# Fitting a helical minibinder to a transporter's ATP-binding protein

A surface that mixes oily side chains, charges and exposed backbone poses a chemical problem: a binder must cover the nonpolar parts without stranding polar groups away from water. Here that surface belongs to a lantibiotic ABC transporter ATP-binding protein from Eubacteriales.

Target sequence: MYMEKIVTLKNLCKKYGKQCVLDVTEVEFAKGKIYGIIGPNGAGKTTMFKLLAGLIQPTSGDMTFFEGRKTPQEARKKISFMIENPYLDLGMTAAQNMNMLAILYDAEPKNVEKLLKLVGLGKTGKKKVKNFSLGMKQRLGIAMALLKNPEMIILDEPMNGLDPSGIVSIRKLLENLCVKNKITIVISSHILSELELLADVFYLIQNGKIIDKKRQEELIDGKVNLEKYYMEKMGEE

Starting 76-residue minibinder: STSSILQYLIFFLLRRVYSLYQEWKKTNDEKSKKKFKKALKLLRRFFEDLIERARNSDDDDDDDDEEIRKLFRRFL

Here is the predicted structure of the unmutated complex.
């Protein structure tokens, strides 16, 4: 069963001065899966996402998109990035934020209502975003990311700061986006129990390097949970 | 701060382009359509130039370039 690789990273390196913050030999994100990126703070997760987004340039190495069928510029029209907290116009409603962004993307305005319903914001009405909970702001950020009809969404710590019900709600939303909407998801999270429920494949990153890759069925077949696997690979007990 | 000023400018320009879109849809004439399309093209070029400048300042300590990178993450 062949799955198109949306992203392939080969020998991707990023240095700031003499300090190497990322040095990845190989990473692949194939269509139709949820990938979890796990590792300690400062391990290189956000740097890798910024490189994929084109916010910074690599020092060396290669990024290939859609197996070479698309340039990075073309590919980024089909990949959405939620790195850090979403920037929202706090003085506007959810629909107003969506409508303004839809114009920039040439997206059909009729999809705004559908996407807001999809993320659970269908009844916010005239409420301004400044009065949204953090969970509501995260959901609006996801709805905005969906406007350009992406094939992949990359999310950096999207559950951070949410209460338990907000965390579960975001996990279920992301599951639905992958299963029903066929969107590939790459997510970093420090909440390993939630990531275990969500991701199909895990990449472990430490000191800027991918030190292991594990499919979820390999954990199940070995009867090892994600936290135990992480602790064994990091050498922590 | 520079980030606050740039964020304000970006939202102002986006709101302005959106208002031109609304005017075109209200009037449905070619003059309004061309005005909107020109403004949208200029806005997109503006974002592309800012992103390119931020990429090319990788070794720069300039806080403005880092703030530009932060502000554009929503447009990627």
């Amino acid at each position: 069963m062949y799955m198109e690789k949306i992203v392939t990273l080969k020998n991707l390196c990023k240095k700031y001065g003499k300090q190497c913050v990322l040095d990845v030999t190989e990473v692949e994100f194939a269509k139709g899966k949820i990938y979890g990126i796990i590792g300690p703070n400062g391990a290189g997760k956000t740097t890798m996402f910024k490189l994929l987004a084109g916010l910074i340039q690599p020092t060396s190495g290669d990024m290939t998109f859609f197996e070479g069928r698309k340039t990075p510029q073309e590919a980024r029209k089909k990949i959405s990035f939620m790195i850090e907290n979403p920037y929202l116009d706090l003085g506007m409603t959810a629909a107003q934020n969506m409508n303004m962004l839809a114009i920039l993307y040439d997206a059909e305005p009729k999809n705004v209502e559908k996407l807001l319903k999809l993320v659970g914001l269908g009844k916010t009405g005239k409420k301004k975003v400044k009065n949204f909970s953090l969970g509501m702001k995260q959901r609006l950020g996801i709805a905005m990311a969906l406007l350009k009809n992406p094939e992949m969404i990359i999310l950096d710590e999207p559950m951070n700061g949410l209460d338990p019900s907000g965390i579960v709600s975001i996990r279920k939303l992301l599951e639905n986006l992958c299963v029903k909407n066929k969107i590939t998801i790459v997510i970093s999270s420090h909440i390993l129990s939630e990531l275990e429920l969500l991701a199909d494949v895990f990449y472990l990153i430490q000191n800027g390097k991918i030190i292991d890759k594990k499919r979820q069925e390999e954990l199940i077949d070995g009867k090892v949970n994600l936290e135990k696997y992480y602790m064994e690979k990091m050498g922590e007990e | 701060s520079t980030s606050s000023i740039l964020q304000y400018l970006i939202f102002f320009l986006l709101r302005r382009v959106y208002s031109l879109y609304q005017e075109w849809k209200k009037t449905n004439d070619e003059k309004s359509k061309k005005k909107f399309k020109k403004a949208l093209k200029l806005l997109r070029r503006f974002f592309e130039d800012l992103i390119e400048r931020a990429r090319n300042s990788d070794d720069d300590d300039d806080d403005d370039d880092e703030e530009i990178r932060k502000l554009f993450r929503r447009f990627l």

All structures and outcomes here are computed predictions, untested by experiment. Each design modifies, and is judged against, the best design so far. Residues belong to the binder unless marked as the target's.

## Helix 3 and the charged contacts

Problem: What follows from I to R at position 68 and K to I at position 70, both in helix 3?

Solution: The modelled interaction gets stronger, and both substitutions are kept. Unlike the start, this binder docks convincingly. I70 lies against target L55 and Y87, a plausible home for a nonpolar side chain, while R68 finds no lasting partner.

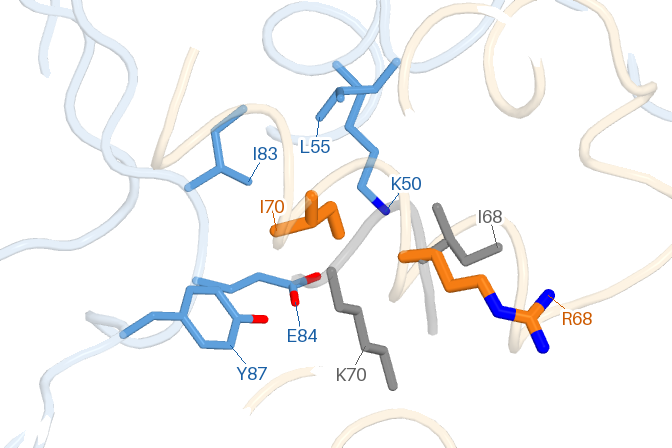
I to R at 68 and K to I at 70 near target L55 and Y87, with old side chains gray, new ones orange and target residues blue. These views use one predicted model apiece and draw its polar contacts as dashes; the description keeps to bonds found in a majority of the models.

Problem: What about L to A at position 14, D to S at position 59 and E to D at position 66?

Solution: The design is inferior by the score, and its placement becomes uncertain. L14 had touched target L104, while D59 and E66 formed salt bridges with target K14 and K50, respectively. Shorter side chains may fail to reach these partners.

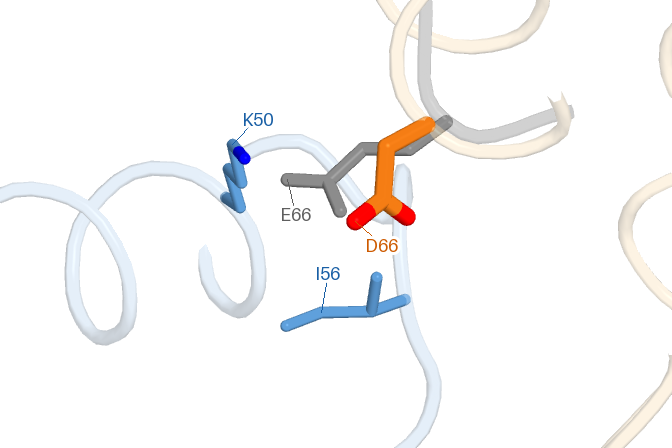
E to D at 66, near target K50 and I56.

Problem: How do R to K at position 15 and E to Q at position 66 fare?

Solution: The modelled interaction weakens, leaving no reliable binding mode. R15, in helix 1, had paired with target D89 and rested on target M92 and M100. Lysine keeps the charge but lacks arginine's broad tip, and glutamine cannot form a salt bridge with target K50. Either could matter.

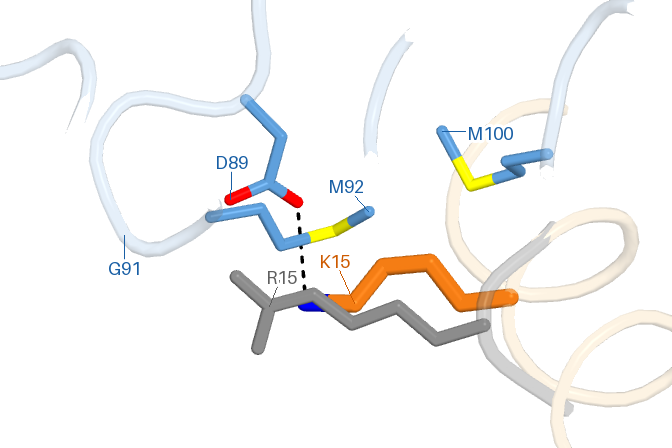
R to K at 15, near target D89, M92 and M100.

Problem: And R to L at position 15 with L to Q at position 71?

Solution: This design is far inferior by the score and cannot be placed with confidence. Leucine has no charge to offer target D89, and glutamine makes the former contact with target Y87 polar.

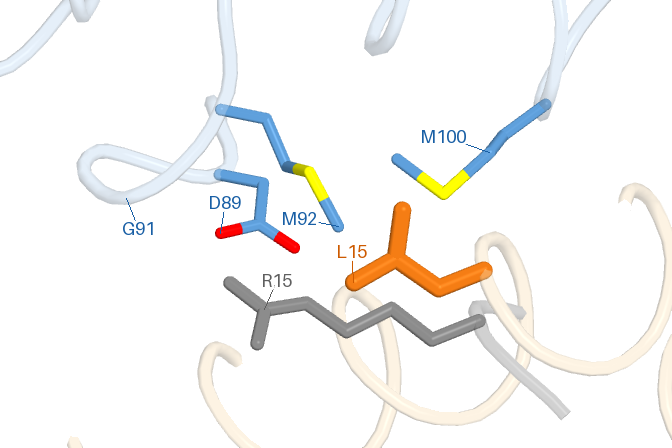
R to L at 15, overlaid on the earlier pose near target D89 and M92.

Problem: What comes of F to D at position 47, D to W at position 60 and R to W at position 73?

Solution: The modelled interaction gets much weaker, with no dependable pose. F47 had met target L104, D60 target Y16, and R73 target F81 and the backbone of target A53. Putting a charge beside that oily leucine is one possible cause.

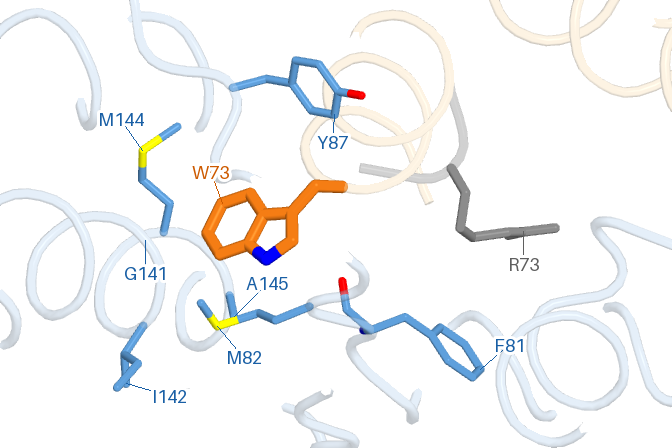
R to W at 73, overlaid on the earlier pose near target F81, Y87 and M144.

Problem: What if R to W at position 73 comes with L to F at position 71?

Solution: The design is about level by the score, and is not adopted. W73 leans on target I83, while position 71 lets go of target Y87. Since tryptophan is tolerated here, the previous loss more likely involves positions 47 or 60.

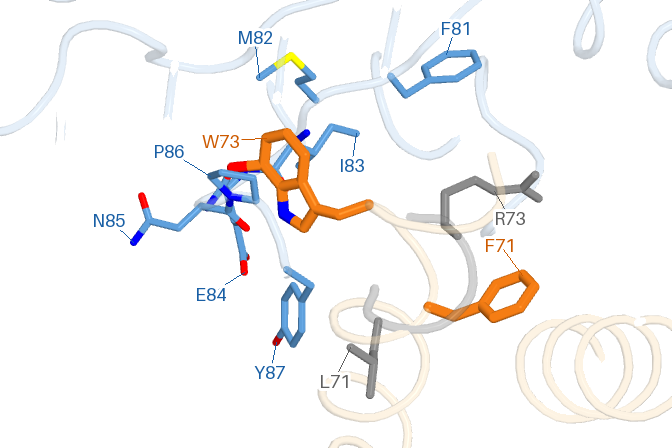
R to W at 73 and L to F at 71 near target I83 and Y87, with the old binder overlaid on the new pose.

Problem: How about F to L at position 36 and R to Y at position 74?

Solution: The modelled interaction is weaker and the docking doubtful. F36, in helix 2, had covered target I103, whereas R74 only grazed target Y87 and its surroundings. The two effects cannot be separated.

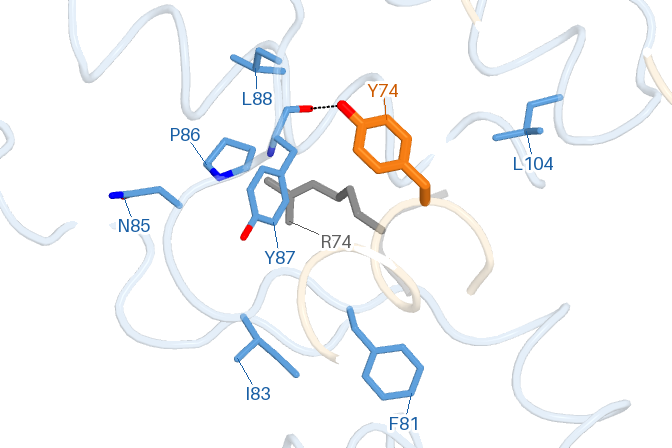
R to Y at 74, near target F81, P86 and Y87.

## Helices 2 and 3 and the tail

Problem: What does R to Q at position 69 do alone?

Solution: The design is superior by the score, so Q69 stays. It gives up arginine's contact with target L55, but F72 gains contacts with target F49, K50 and F81. The benefit may be indirect, through a resettling of helix 3.

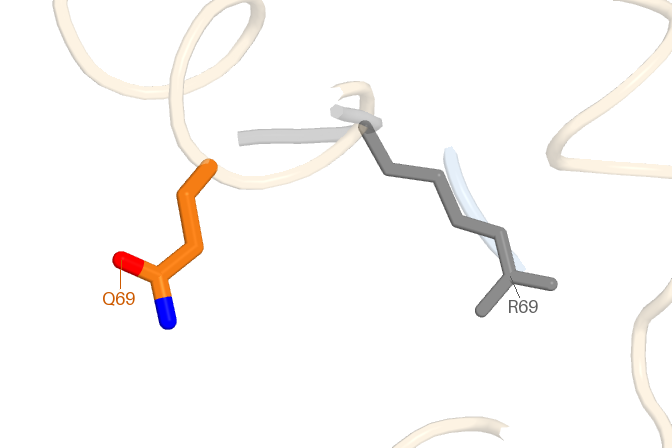
R to Q at 69, with the old binder overlaid on the new pose and no target residue close enough to draw.

Problem: And F to T at position 72?

Solution: The modelled interaction gets weaker. The ring had nestled among target F49, K50, A53, L55, F81 and I83. Threonine holds none of them, probably being too small and polar for this largely oily patch.

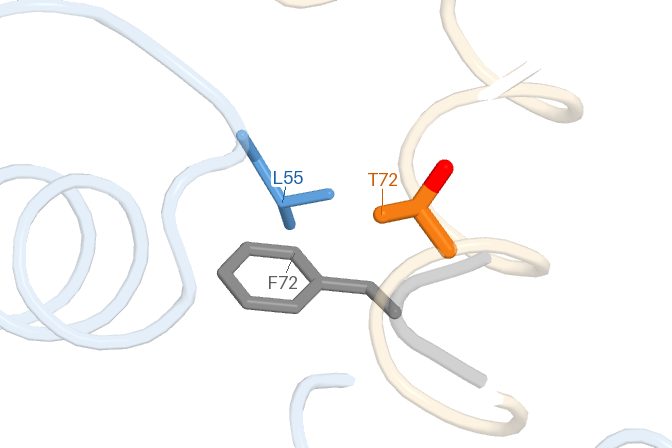
F to T at 72 near target L55, with the old binder overlaid on the new pose.

Problem: What results from L to M at position 40 and L to I at position 76?

Solution: By the score the design is far inferior, and no trustworthy pose emerges. L40 had touched target I103, and the terminal L76 target L55. Both replacements remain nonpolar, so the contacts do not explain so large a drop.

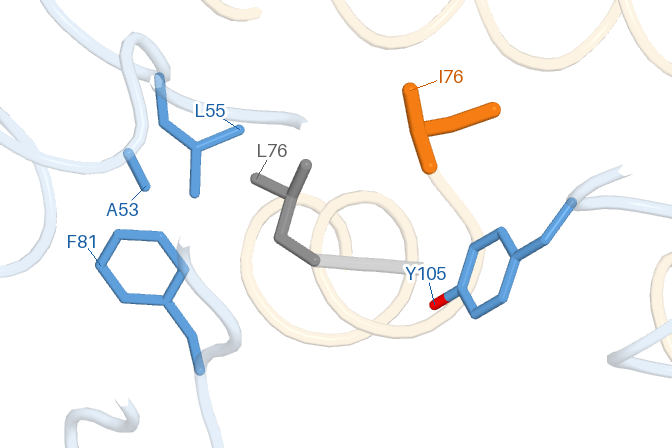
L to I at 76, overlaid on the earlier pose near target L55 and F81.

Problem: How does helix 2 take L to Q at position 43 and R to E at position 44?

Solution: The modelled interaction weakens greatly, and the placement is unresolved. L43 had rested on target L104. R44 had donated hydrogen bonds to the backbone of target I103 and L104 and paired with target D106. Glutamate can do neither and may repel that aspartate.

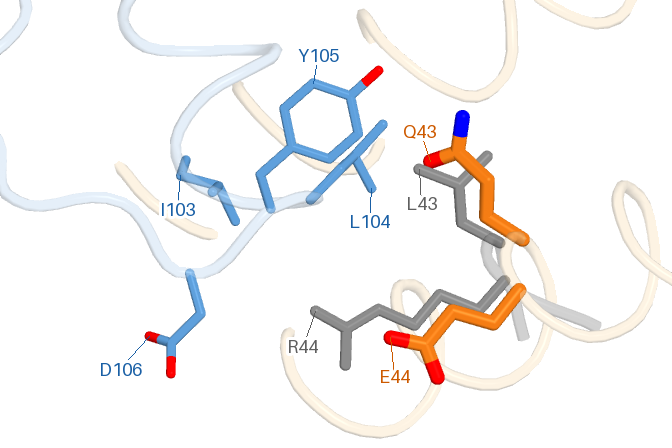
L to Q at 43 and R to E at 44, near target I103, L104 and D106.

Problem: What is the effect of R to F at position 74?

Solution: The modelled interaction strengthens, and F74 is carried forward. Arginine had hydrogen-bonded to target Y87 and Y105 and touched target M144. Phenylalanine simply packs against target Y87, while R68 gains a hydrogen bond to the backbone of target L55. A neutral ring may be easier to bury here. The earlier tyrosine came with another substitution, so it does not rule this out.

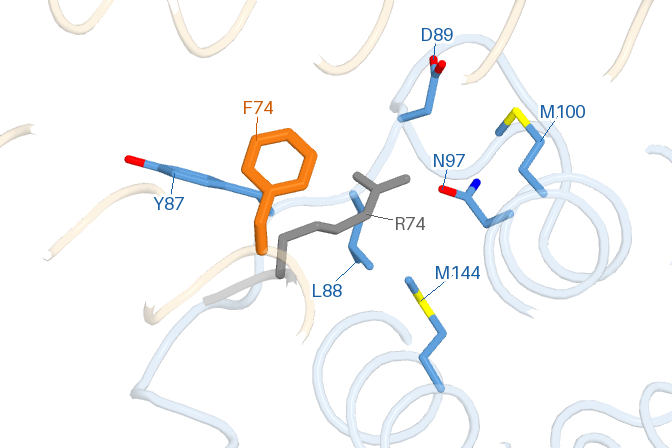
R to F at 74, near target Y87, M100 and M144.

Problem: What happens with L to Y at position 40, R to N at position 44 and R to T at position 55?

Solution: The design is much inferior by the score and docks unreliably. L40 had contacted target I103, and R55 target Q57. Asparagine may be too short to reproduce R44's hydrogen bonds to the target backbone, though any of the three substitutions could contribute.

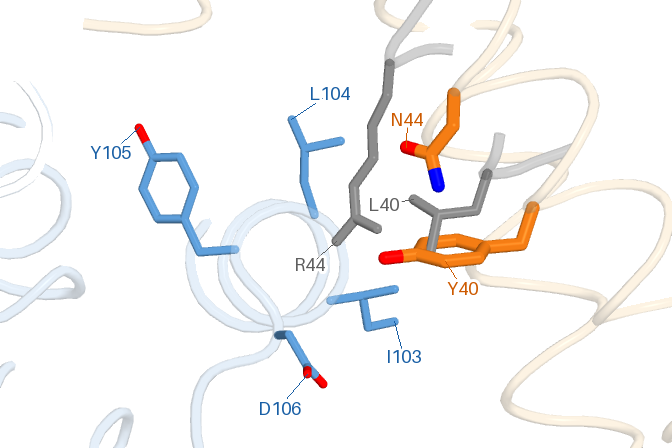
L to Y at 40 and R to N at 44, near target I103 and L104.

## Helix 1 and its neighbours

Problem: Where do L to M at position 14 and R to Q at position 73 lead?

Solution: The modelled interaction gets much stronger, and both are retained. L14 had only brushed the target, whereas flexible M14 settles against target M100 and L101. Position 73 trades a hydrogen bond to the backbone of target N85 for one to that of target Y87, and its own backbone bonds to target Y105. Either substitution, or both, may supply the gain.

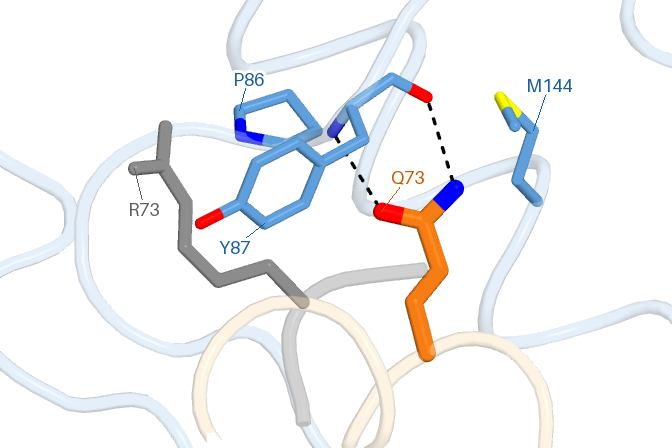
R to Q at 73 near target P86, Y87 and M144, with the old binder overlaid on the new pose.

Problem: What about Y to F at position 18 with R to S at position 44?

Solution: The result is far inferior by the score. F18 keeps most of tyrosine's packing but loses target Q96, while S44 loses hold of target I103 and L104. Suspicion again falls on replacing R44, although no design tests that alone.

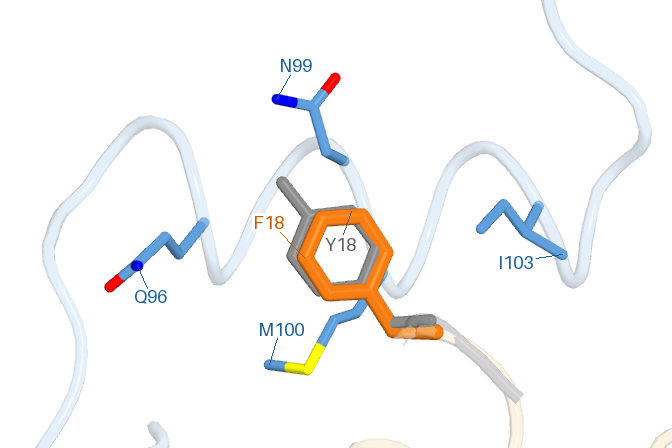
Y to F at 18, near target Q96, N99, M100 and I103.

Problem: How do F to L at position 11 and A to V at position 54 compare?

Solution: The modelled interaction becomes weaker. F11 had spanned target Y87, L88 and D89, and leucine misses the middle residue. Position 54 hardly reaches the target either way, so the lost ring is the likelier cause.

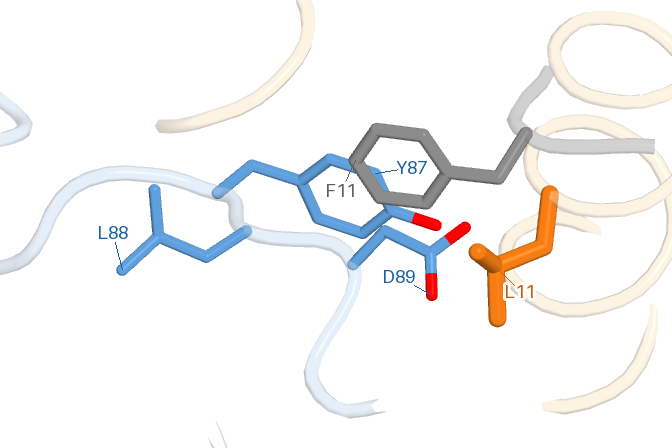
F to L at 11, near target Y87, L88 and D89.

Problem: What follows from F to I at position 47 and Q to M at position 69?

Solution: The modelled interaction is essentially unchanged, and neither is kept. I47 still meets target L104, suggesting that another nonpolar side chain can serve there. M69 touches target T46 and I83 but lacks glutamine's hydrogen bond to the latter's backbone.

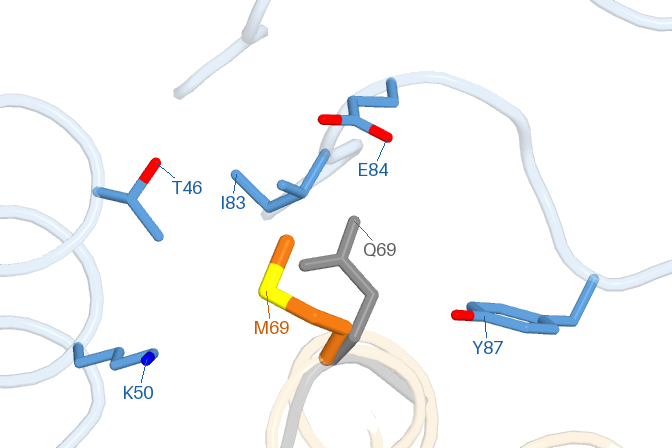
Q to M at 69, near target T46, I83 and Y87.

Problem: And S to A at position 4, Q to L at position 7 and D to V at position 65?

Solution: The design is superior by the score, and all three stay. Position 4 has no stable contact, L7 meets target Y87 as glutamine did, and V65 gives up a salt bridge with target K50. These contacts do not readily explain the gain. A shift in fit may, since M14 now packs against target L104 and R44 pairs with target D106.

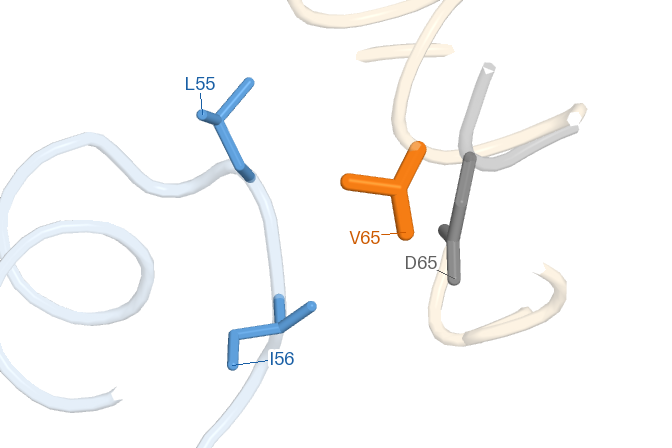
D to V at 65 near target L55 and I56, with the old binder overlaid on the new pose.

## The whole interface

That design is the best overall, far superior to the start by the score, with a confidently predicted interface.

Final sequence: STSAILLYLIFFLMRRVYSLYQEWKKTNDEKSKKKFKKALKLLRRFFEDLIERARNSDDDDDDDVEERQILFQFFL

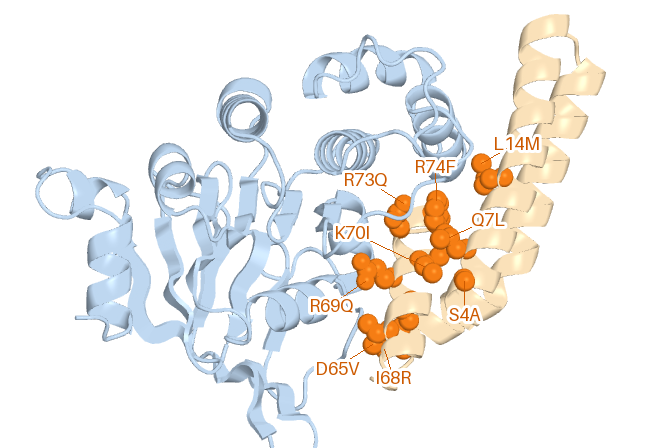
The final complex, with the target pale blue, the binder pale orange and side chains that differ from the start as orange spheres.

The predictions favor nonpolar cover for the target helix bearing M100, I103 and L104, supplied by binder M14, Y18, Y21, F36, L40, F74 and F75. They also favor nonpolar L7, I70 and F74 around target Y87, an aromatic ring at position 11 over target L88 and D89, and another at position 72 beside target L55.

Among polar residues, they favor arginine at 15 for target D89, arginine at 44 for target D106 and the nearby backbone, and glutamines at 69 and 73 facing the target's loop backbone, though methionine appears tolerated at 69. The evidence is cleanest for Q69, F72 and F74, whose positions are each tested alone.

The predictions argue against a small polar residue at 72. Less directly, they discourage replacing R15 or R44, shrinking residues 11 or 14, and putting polar or charged side chains at 43 or 47.